Student: A tyrosine on one of the target's helices lies where all three loops of our nanobody meet. What surrounds it?

The target, a flavin reductase or one domain of it: MTTHGPVLPMWSCGGCGGPWPCATRRHELRAEFAGTPVSLALYMGSYLVWAAEDLTWVPAGLLHRRFLGWVR

The starting nanobody: QVQLQESGGGLVQAGDSLRLSCTTSGSSFRRLDMGWFRQAPGEEREFGASIDIIGRTDYADSVKGRFTISRDNAKNTVYLQMNSLKAEDTAVYYCAASIGISSSDESYYSYWGQGTQVTVSS

Here is the predicted structure of the unmutated complex.
């Protein structure tokens, strides 16, 4: 079974190879956190902080959109 | 790289309590979604409990109400408090970890401990 977790330190998706969180993982996370969007924001915000330490060449605004821009 | 080490297993009587610990080394514990799985002799490994990086928990129906998973980020440790133990809880208990995924499905966990034996005599 292919999982859609991040592969550090590049933060690519282990399942699809694109940037994590990929579309599949975003869908899974929305379902897991259904009805609790603040919790999802806290979960993803924690990973944003840690990803910024690895992806120092990526502008902060782009990382913010990548990790949090899809959270509703 | 993450290394996991379980401790606290042993032989107890039915009705007793036991607390398992799993200590991490290597990368930051705070990034890890953690789980406990168990495997009885001759059986497939099964989910026990999980706790994610923000403290949300899940439990298998067979242990709900008796087992409690918790984490201490300052000590890089996850715990499994097992109360009202039964003979059917006899198993090797494994600590598992993943990044960015919390699940009852063992295939989502990338890091595993060697296991600790829990034996409950009736």
């Amino acid at each position: 079974m292919t999982t859609h977790g991040p592969v550090l330190p590049m933060w690519s998706c282990g399942g699809c190879g694109g940037p994590w969180p990929c579309a599949t993982r975003r869908h899974e996370l929305r379902a897991e956190f259904a009805g609790t969007p603040v919790s999802l924001a806290l979960y993803m915000g924690s990973y944003l902080v840690w990803a910024a330490e690895d992806l120092t060449w990526v502008p902060a605004g782009l990382l913010h959109r990548r990790f949090l821009g899809w959270v509703r | 790289q993450v290394q996991l080490q379980e401790s606290g297993g042993g032989l107890v009587q039915a009705g007793d309590s036991l607390r398992l610990s799993c200590t991490t080394s290597g990368s930051s514990f705070r990034r890890l979604d953690m789980g406990w799985f168990r495997q009885a002799p001759g059986e497939e490994r099964e989910f026990g409990a999980s706790i994610d990086i923000i403290g949300r928990t899940d439990y298998a129906d067979s242990v709900k109400g008796r087992f409690t998973i918790s984490r201490d980020n300052a000590k890089n440790t996850v715990y499994l408090q097992m109360n009202s133990l039964k003979a059917e809880d006899t198993a090797v208990y494994y600590c598992a970890a993943s990044i960015g995924i919390s699940s009852s499905d063992e295939s989502y966990y990338s890091y595993w401990g060697q296991g600790t034996q829990v034996t409950v005599s009736s």

Tutor: That is Tyr43, flanked on the target by Tyr47 and Trp50. Tyrosine offers both a ring to lean on and a hydroxyl for hydrogen bonds. Numbering is sequential along each chain, with no antibody scheme. Every structure and outcome here is computed, with nothing measured in a lab. Each candidate is compared with the parent, the best design so far.

Student: Do D52W and I54S, in CDR2, make the binder stickier?

Tutor: No, it is predicted to be far less sticky. Binder Ile54 lies against the target's Ser39, Leu42 and Tyr43, while Asp52 only grazes its Phe33 and Tyr43. The candidate has no reliable placement, so neither edit can be singled out.

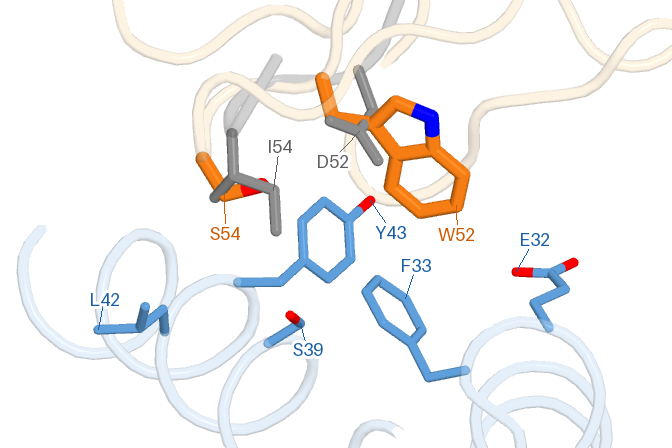
D52W and I54S near target Phe33, Leu42 and Tyr43, with old side chains gray, new ones orange and target residues blue. Only one of the repeated predictions is pictured each time, with dashes for its possible hydrogen bonds; only those that persist from model to model count as bonds in the text.

Student: Does Y108W, in CDR3, bind more tightly than the parent?

Tutor: No, predicted binding is weaker. The larger ring keeps target Thr3 but trades Met1 for Glu28. The binder also gains a hydrogen bond elsewhere, so contacts do not readily explain the decline.

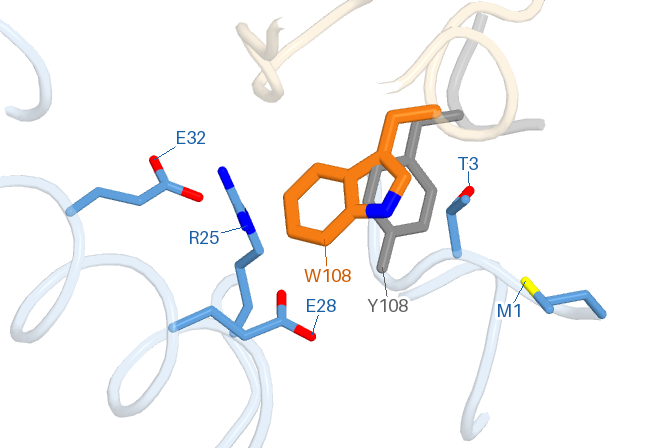
Y108W near target Met1, Thr3 and Glu28.

Student: Is D52S alone deleterious?

Tutor: Yes, it is predicted to be, and the pose becomes uncertain. Since Asp52 hardly meets the target, it may help shape CDR2 in a way the shorter serine cannot.

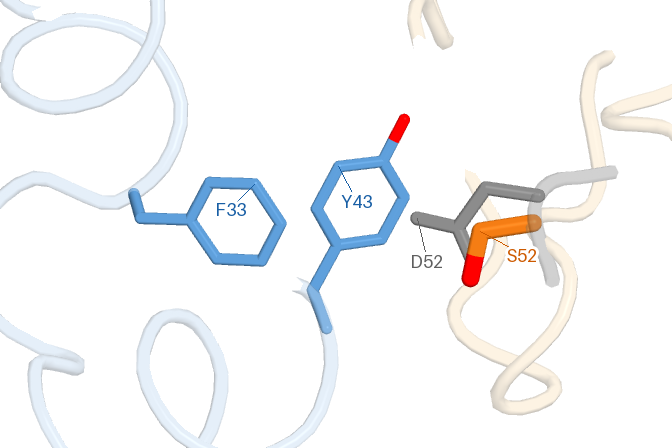
D52S near target Phe33 and Tyr43.

Student: Do I54Y and Y108G leave binding intact?

Tutor: No, they severely impair predicted binding, and no dependable pose emerges. Tyrosine adds bulk beside target Leu42, while glycine removes the ring that meets Met1 and Thr3. Either could be responsible.

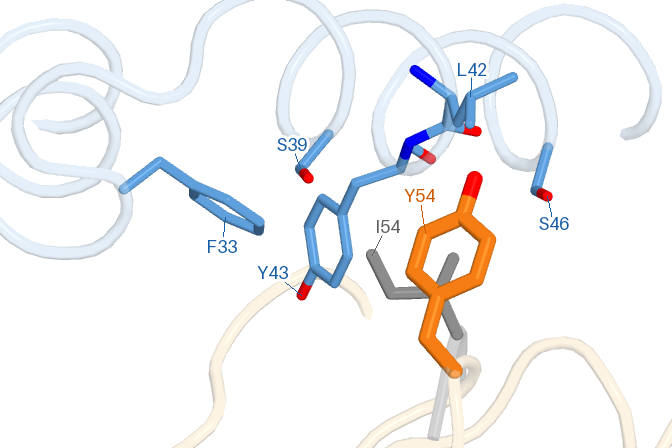
I54Y near target Ser39, Leu42 and Tyr43.

Student: Are R30Y and Y108L an upgrade?

Tutor: No, a predicted downgrade. In CDR1, Tyr30 touches target Trp50 just as arginine does, while Leu108 keeps Thr3 but loses Met1. That loss may matter, though the edits are not separated.

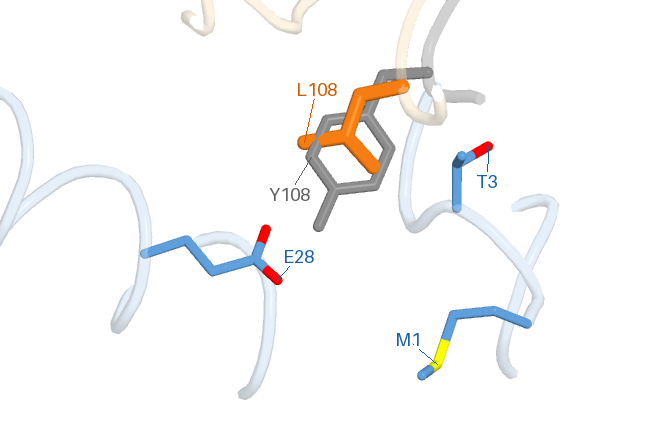
Y108L near target Met1 and Thr3.

Student: Does L32G, in CDR1, make the binder stickier?

Tutor: Yes, it is predicted to be stickier, and becomes the parent. Leu32 has no lasting target contact, and glycine just brushes Tyr47 and Trp50. Its flexibility probably lets the loop resettle: binder Asp33 gains hydrogen bonds to target Tyr47, and binder Phe29 reaches Trp50, although Arg31 and Ile53 lose contacts there.

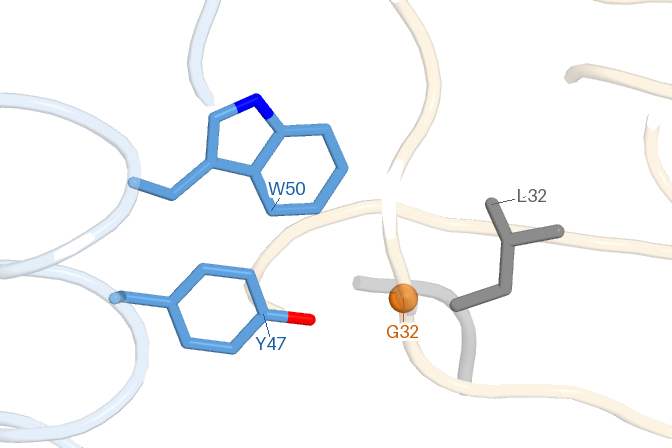
L32G near target Tyr47 and Trp50.

Student: With I101G and Y108W together, is binding tighter?

Tutor: Yes, the model has it binding more tightly, and both edits carry forward. Gly101 keeps the backbone hydrogen bond to target Tyr43. Trp108 leaves Met1, keeps Thr3, and takes over Gly5 and Arg25 from Ile101. Y108W alone hurts the starting design, so glycine plausibly clears room for the ring.

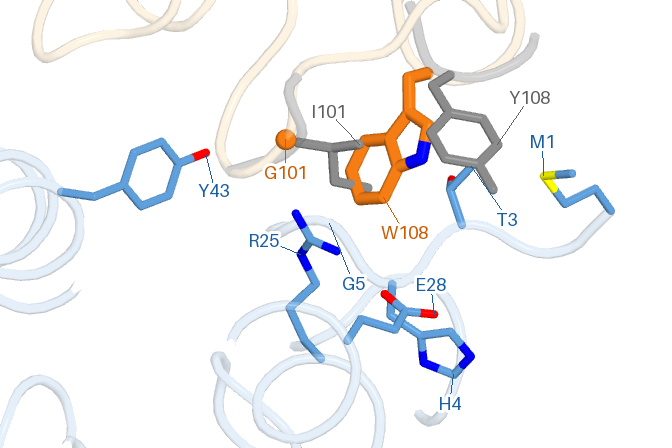
I101G and Y108W near target Thr3, Gly5, Arg25 and Tyr43.

Student: Are I54W and G100F deleterious?

Tutor: Yes, severely in the prediction, with no trustworthy pose. Binder Gly100 comes close enough for backbone hydrogen bonds to target Arg25 and Tyr47. A ring could crowd that approach, as could tryptophan beside target Leu42.

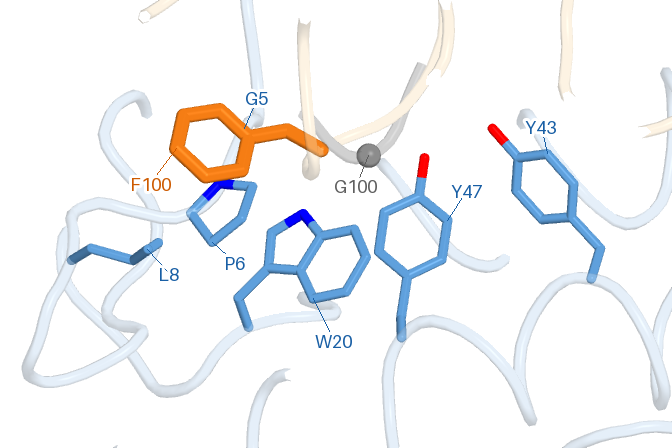
G100F near target Pro6, Trp20, Tyr43 and Tyr47.

Student: Does S102T, in CDR3, leave binding intact?

Tutor: No, it impairs modelled binding. Serine skims target Tyr43, and threonine makes no consistent contact. So small a change explains little, though the branched side chain might constrain the loop.

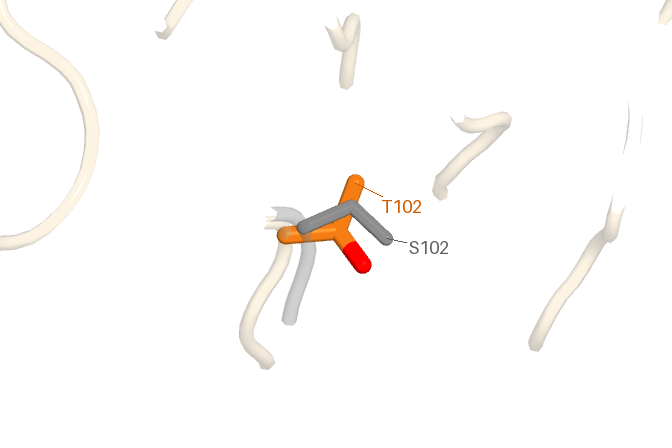
S102T, with no target residue near enough to draw.

Student: Is I54M an upgrade?

Tutor: No, a large predicted downgrade. Methionine retains the target's Ser39, Leu42 and Tyr43 and even adds Phe33, so lost contacts are not the explanation. Perhaps isoleucine's compact, branched shape fits better than a long, flexible chain.

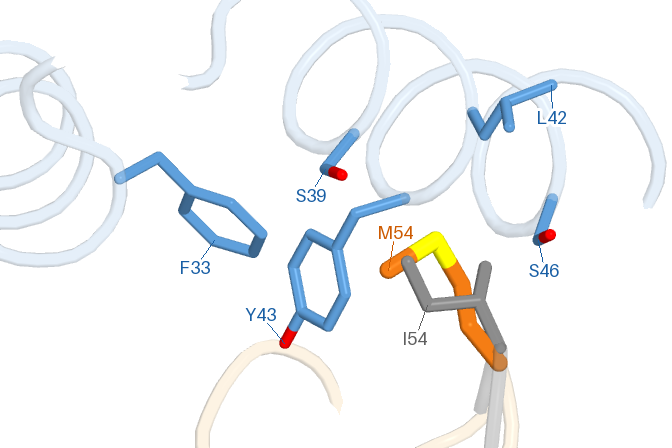
I54M near target Phe33, Ser39, Leu42 and Tyr43.

Student: Does restoring leucine with G32L make the binder stickier?

Tutor: No, it is expected to be much less sticky. Leucine again stays off the target. Binder Arg31 takes over from Arg30 at target Trp50 and Glu53, and binder Asp33 loses its backbone hydrogen bond to Tyr47. This supports the idea that position 32 acts through loop shape.

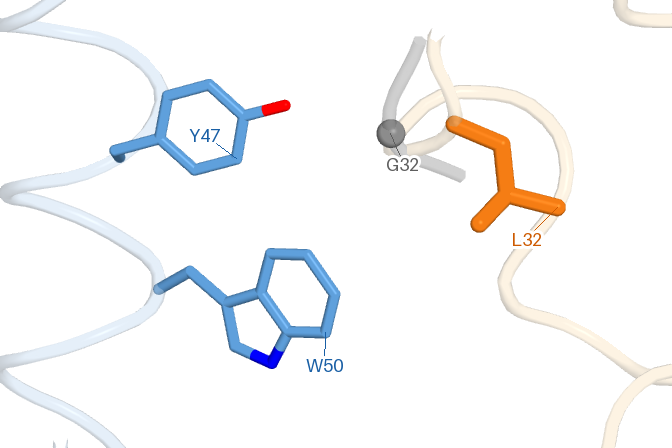
G32L near target Tyr47 and Trp50.

Student: Does the candidate with D33E and M34K, in CDR1, bind more tightly?

Tutor: Yes, predicted binding is tighter, and it becomes the parent. Glu33 keeps the side-chain hydrogen bonds to target Tyr43 and Tyr47, giving up the backbone bond but now lying against both residues. Binder Arg31 replaces Arg30 at target Trp50 and Glu53, and binder Ile53 regains Trp50. Glutamate's extra reach may help, but an indirect effect of Lys34, which like methionine stays off the target, remains possible.

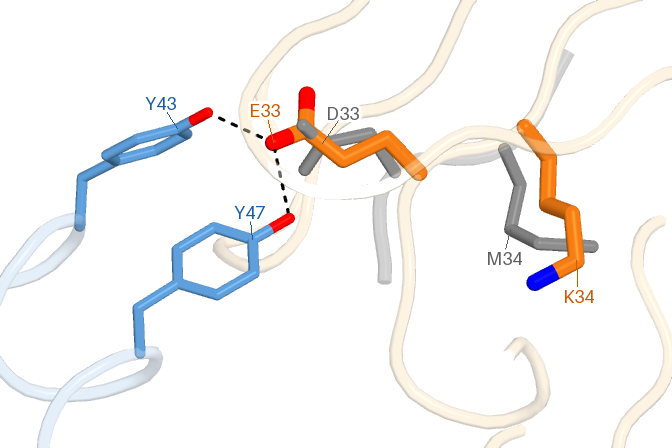
D33E and M34K with target Tyr43 and Tyr47.

Student: Are D52N and W108R deleterious?

Tutor: Yes, strongly so in the model. Asn52 keeps aspartate's contact with target Tyr43. Arg108 abandons the ring's contacts with Thr3, His4, Gly5 and Arg25. It forms a salt bridge with target Glu28, but brings positive charge near Arg25, and binder Gly101 loses its hydrogen bond. Arginine is the likelier cause.

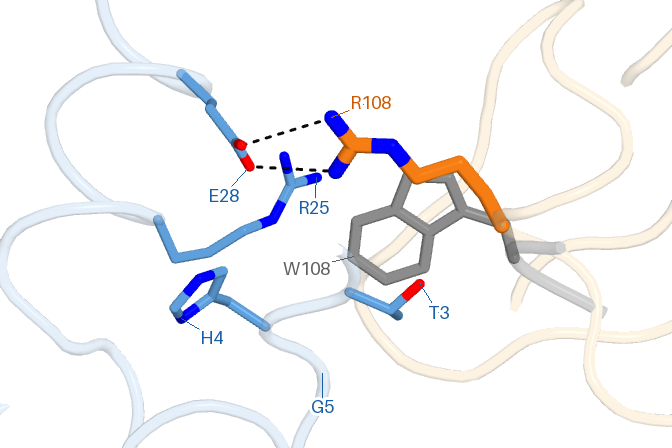
W108R near target Thr3, His4, Gly5, Arg25 and Glu28.

Student: Does I54Y alone leave binding intact?

Tutor: No, predicted binding suffers. Tyrosine keeps target Leu42 but loses Ser39 and Tyr43, again suggesting that this spot suits isoleucine's particular shape.

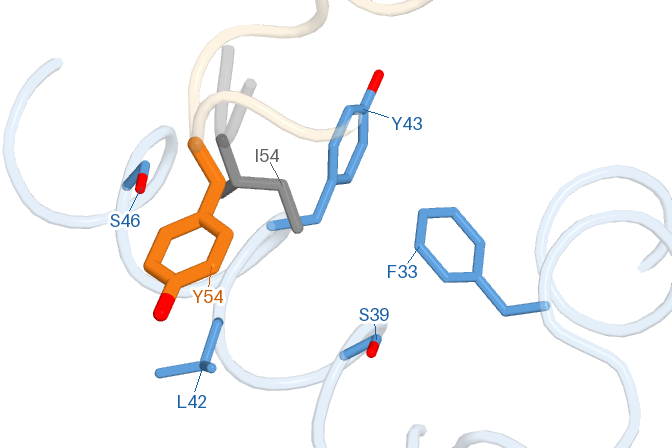
I54Y near target Ser39, Leu42 and Tyr43.

Student: Are G32I and R56F an upgrade?

Tutor: No, a computed downgrade. In CDR2, Phe56 keeps arginine's contact with target Phe33 and adds Ser39. Ile32 only brushes target Trp50, while binder Glu33 and Ile99 stop resting against Tyr47, and Ile53 leaves Trp50. Given the leucine result, bulk at 32 is the natural suspect, though it is not isolated.

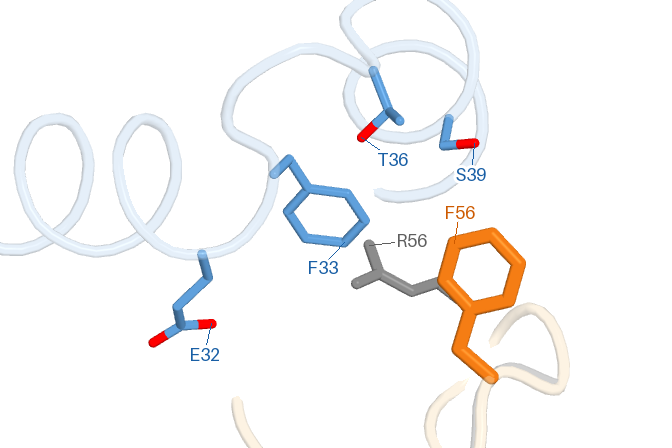
R56F near target Phe33 and Ser39.

Student: Do D52N and R56N make the binder stickier?

Tutor: No, it is predicted to be about equally sticky, and the parent stays. Asn52 preserves aspartate's shape and its contact with target Tyr43, while Asn56 nearly lets go of Phe33. Neither charge seems essential, which further implicates W108R in the earlier pair.

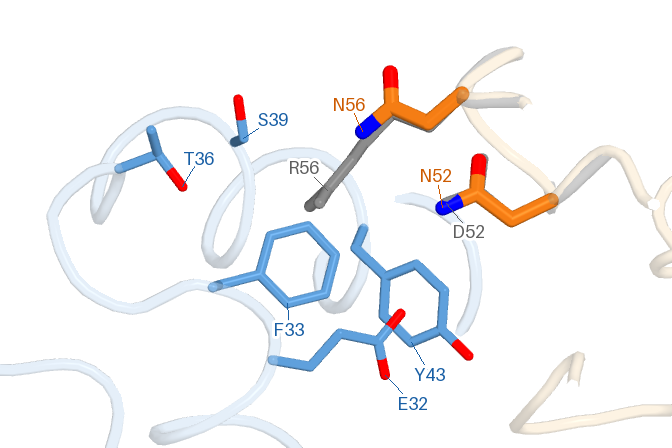
D52N and R56N near target Phe33 and Tyr43.

Student: With R31Y and G101L, is binding tighter?

Tutor: No, predicted binding is far weaker. Tyr31 keeps target Trp50 but forfeits the salt bridge to Glu53. Leu101 loses the backbone bond to Tyr43 and occupies the target's Thr3, Gly5 and Arg25, apparently pushing binder Trp108 off His4 and Gly5. Both edits may contribute.

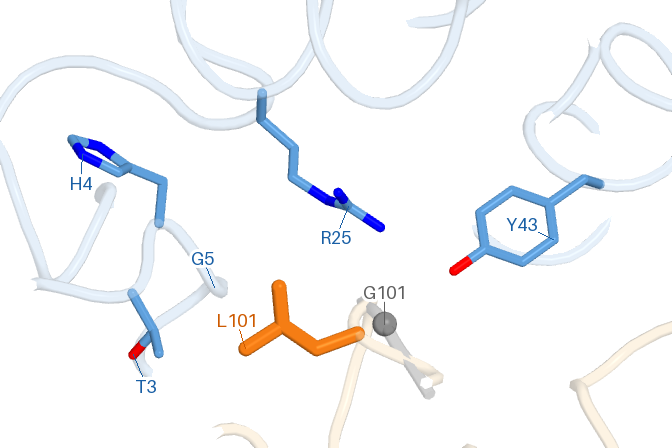
G101L near target Thr3, Gly5, Arg25 and Tyr43.

Student: Which design comes out best overall?

Tutor: The one carrying L32G, D33E, M34K, I101G and Y108W. It has a confidently modelled interface and is predicted to bind far better than the start.

Its sequence: QVQLQESGGGLVQAGDSLRLSCTTSGSSFRRGEKGWFRQAPGEEREFGASIDIIGRTDYADSVKGRFTISRDNAKNTVYLQMNSLKAEDTAVYYCAASIGGSSSDESWYSYWGQGTQVTVSS

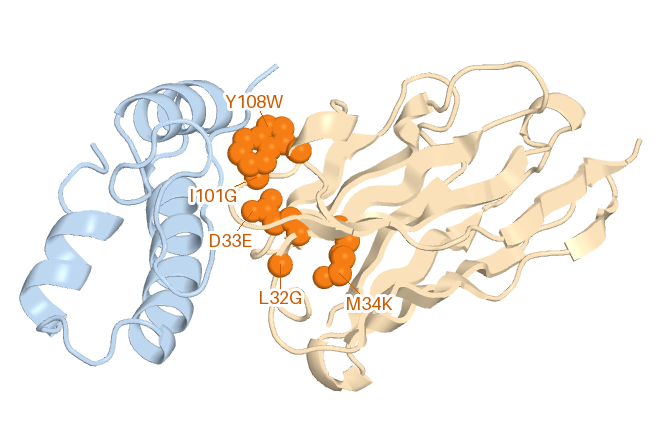
The whole final complex, target pale blue and binder pale orange, with changed side chains as orange spheres.

Student: What does this target want from a binder?

Tutor: The predictions favor a close fit around the target's Tyr43, Tyr47 and Trp50. Binder Glu33 and the backbones of Gly100 and Gly101 supply hydrogen bonds to the tyrosines, while Ile53 and Ile99 provide hydrophobic cover. Position 54 prefers isoleucine against target Leu42, and Arg31 supplies a positive partner for target Glu53. Glycine at 32 seems to let CDR1 settle, and tryptophan at 108 suits the target's N-terminal loop and Arg25 when paired with glycine at 101. Position 52 appears to accept aspartate or asparagine, and 56 looks tolerant.

The predictions argue against replacing Ile54, serine at 52, threonine at 102 and bulk at 32. With less certainty, because those edits come in pairs, they also disfavor large side chains at 100 or 101 and positive charge at 108.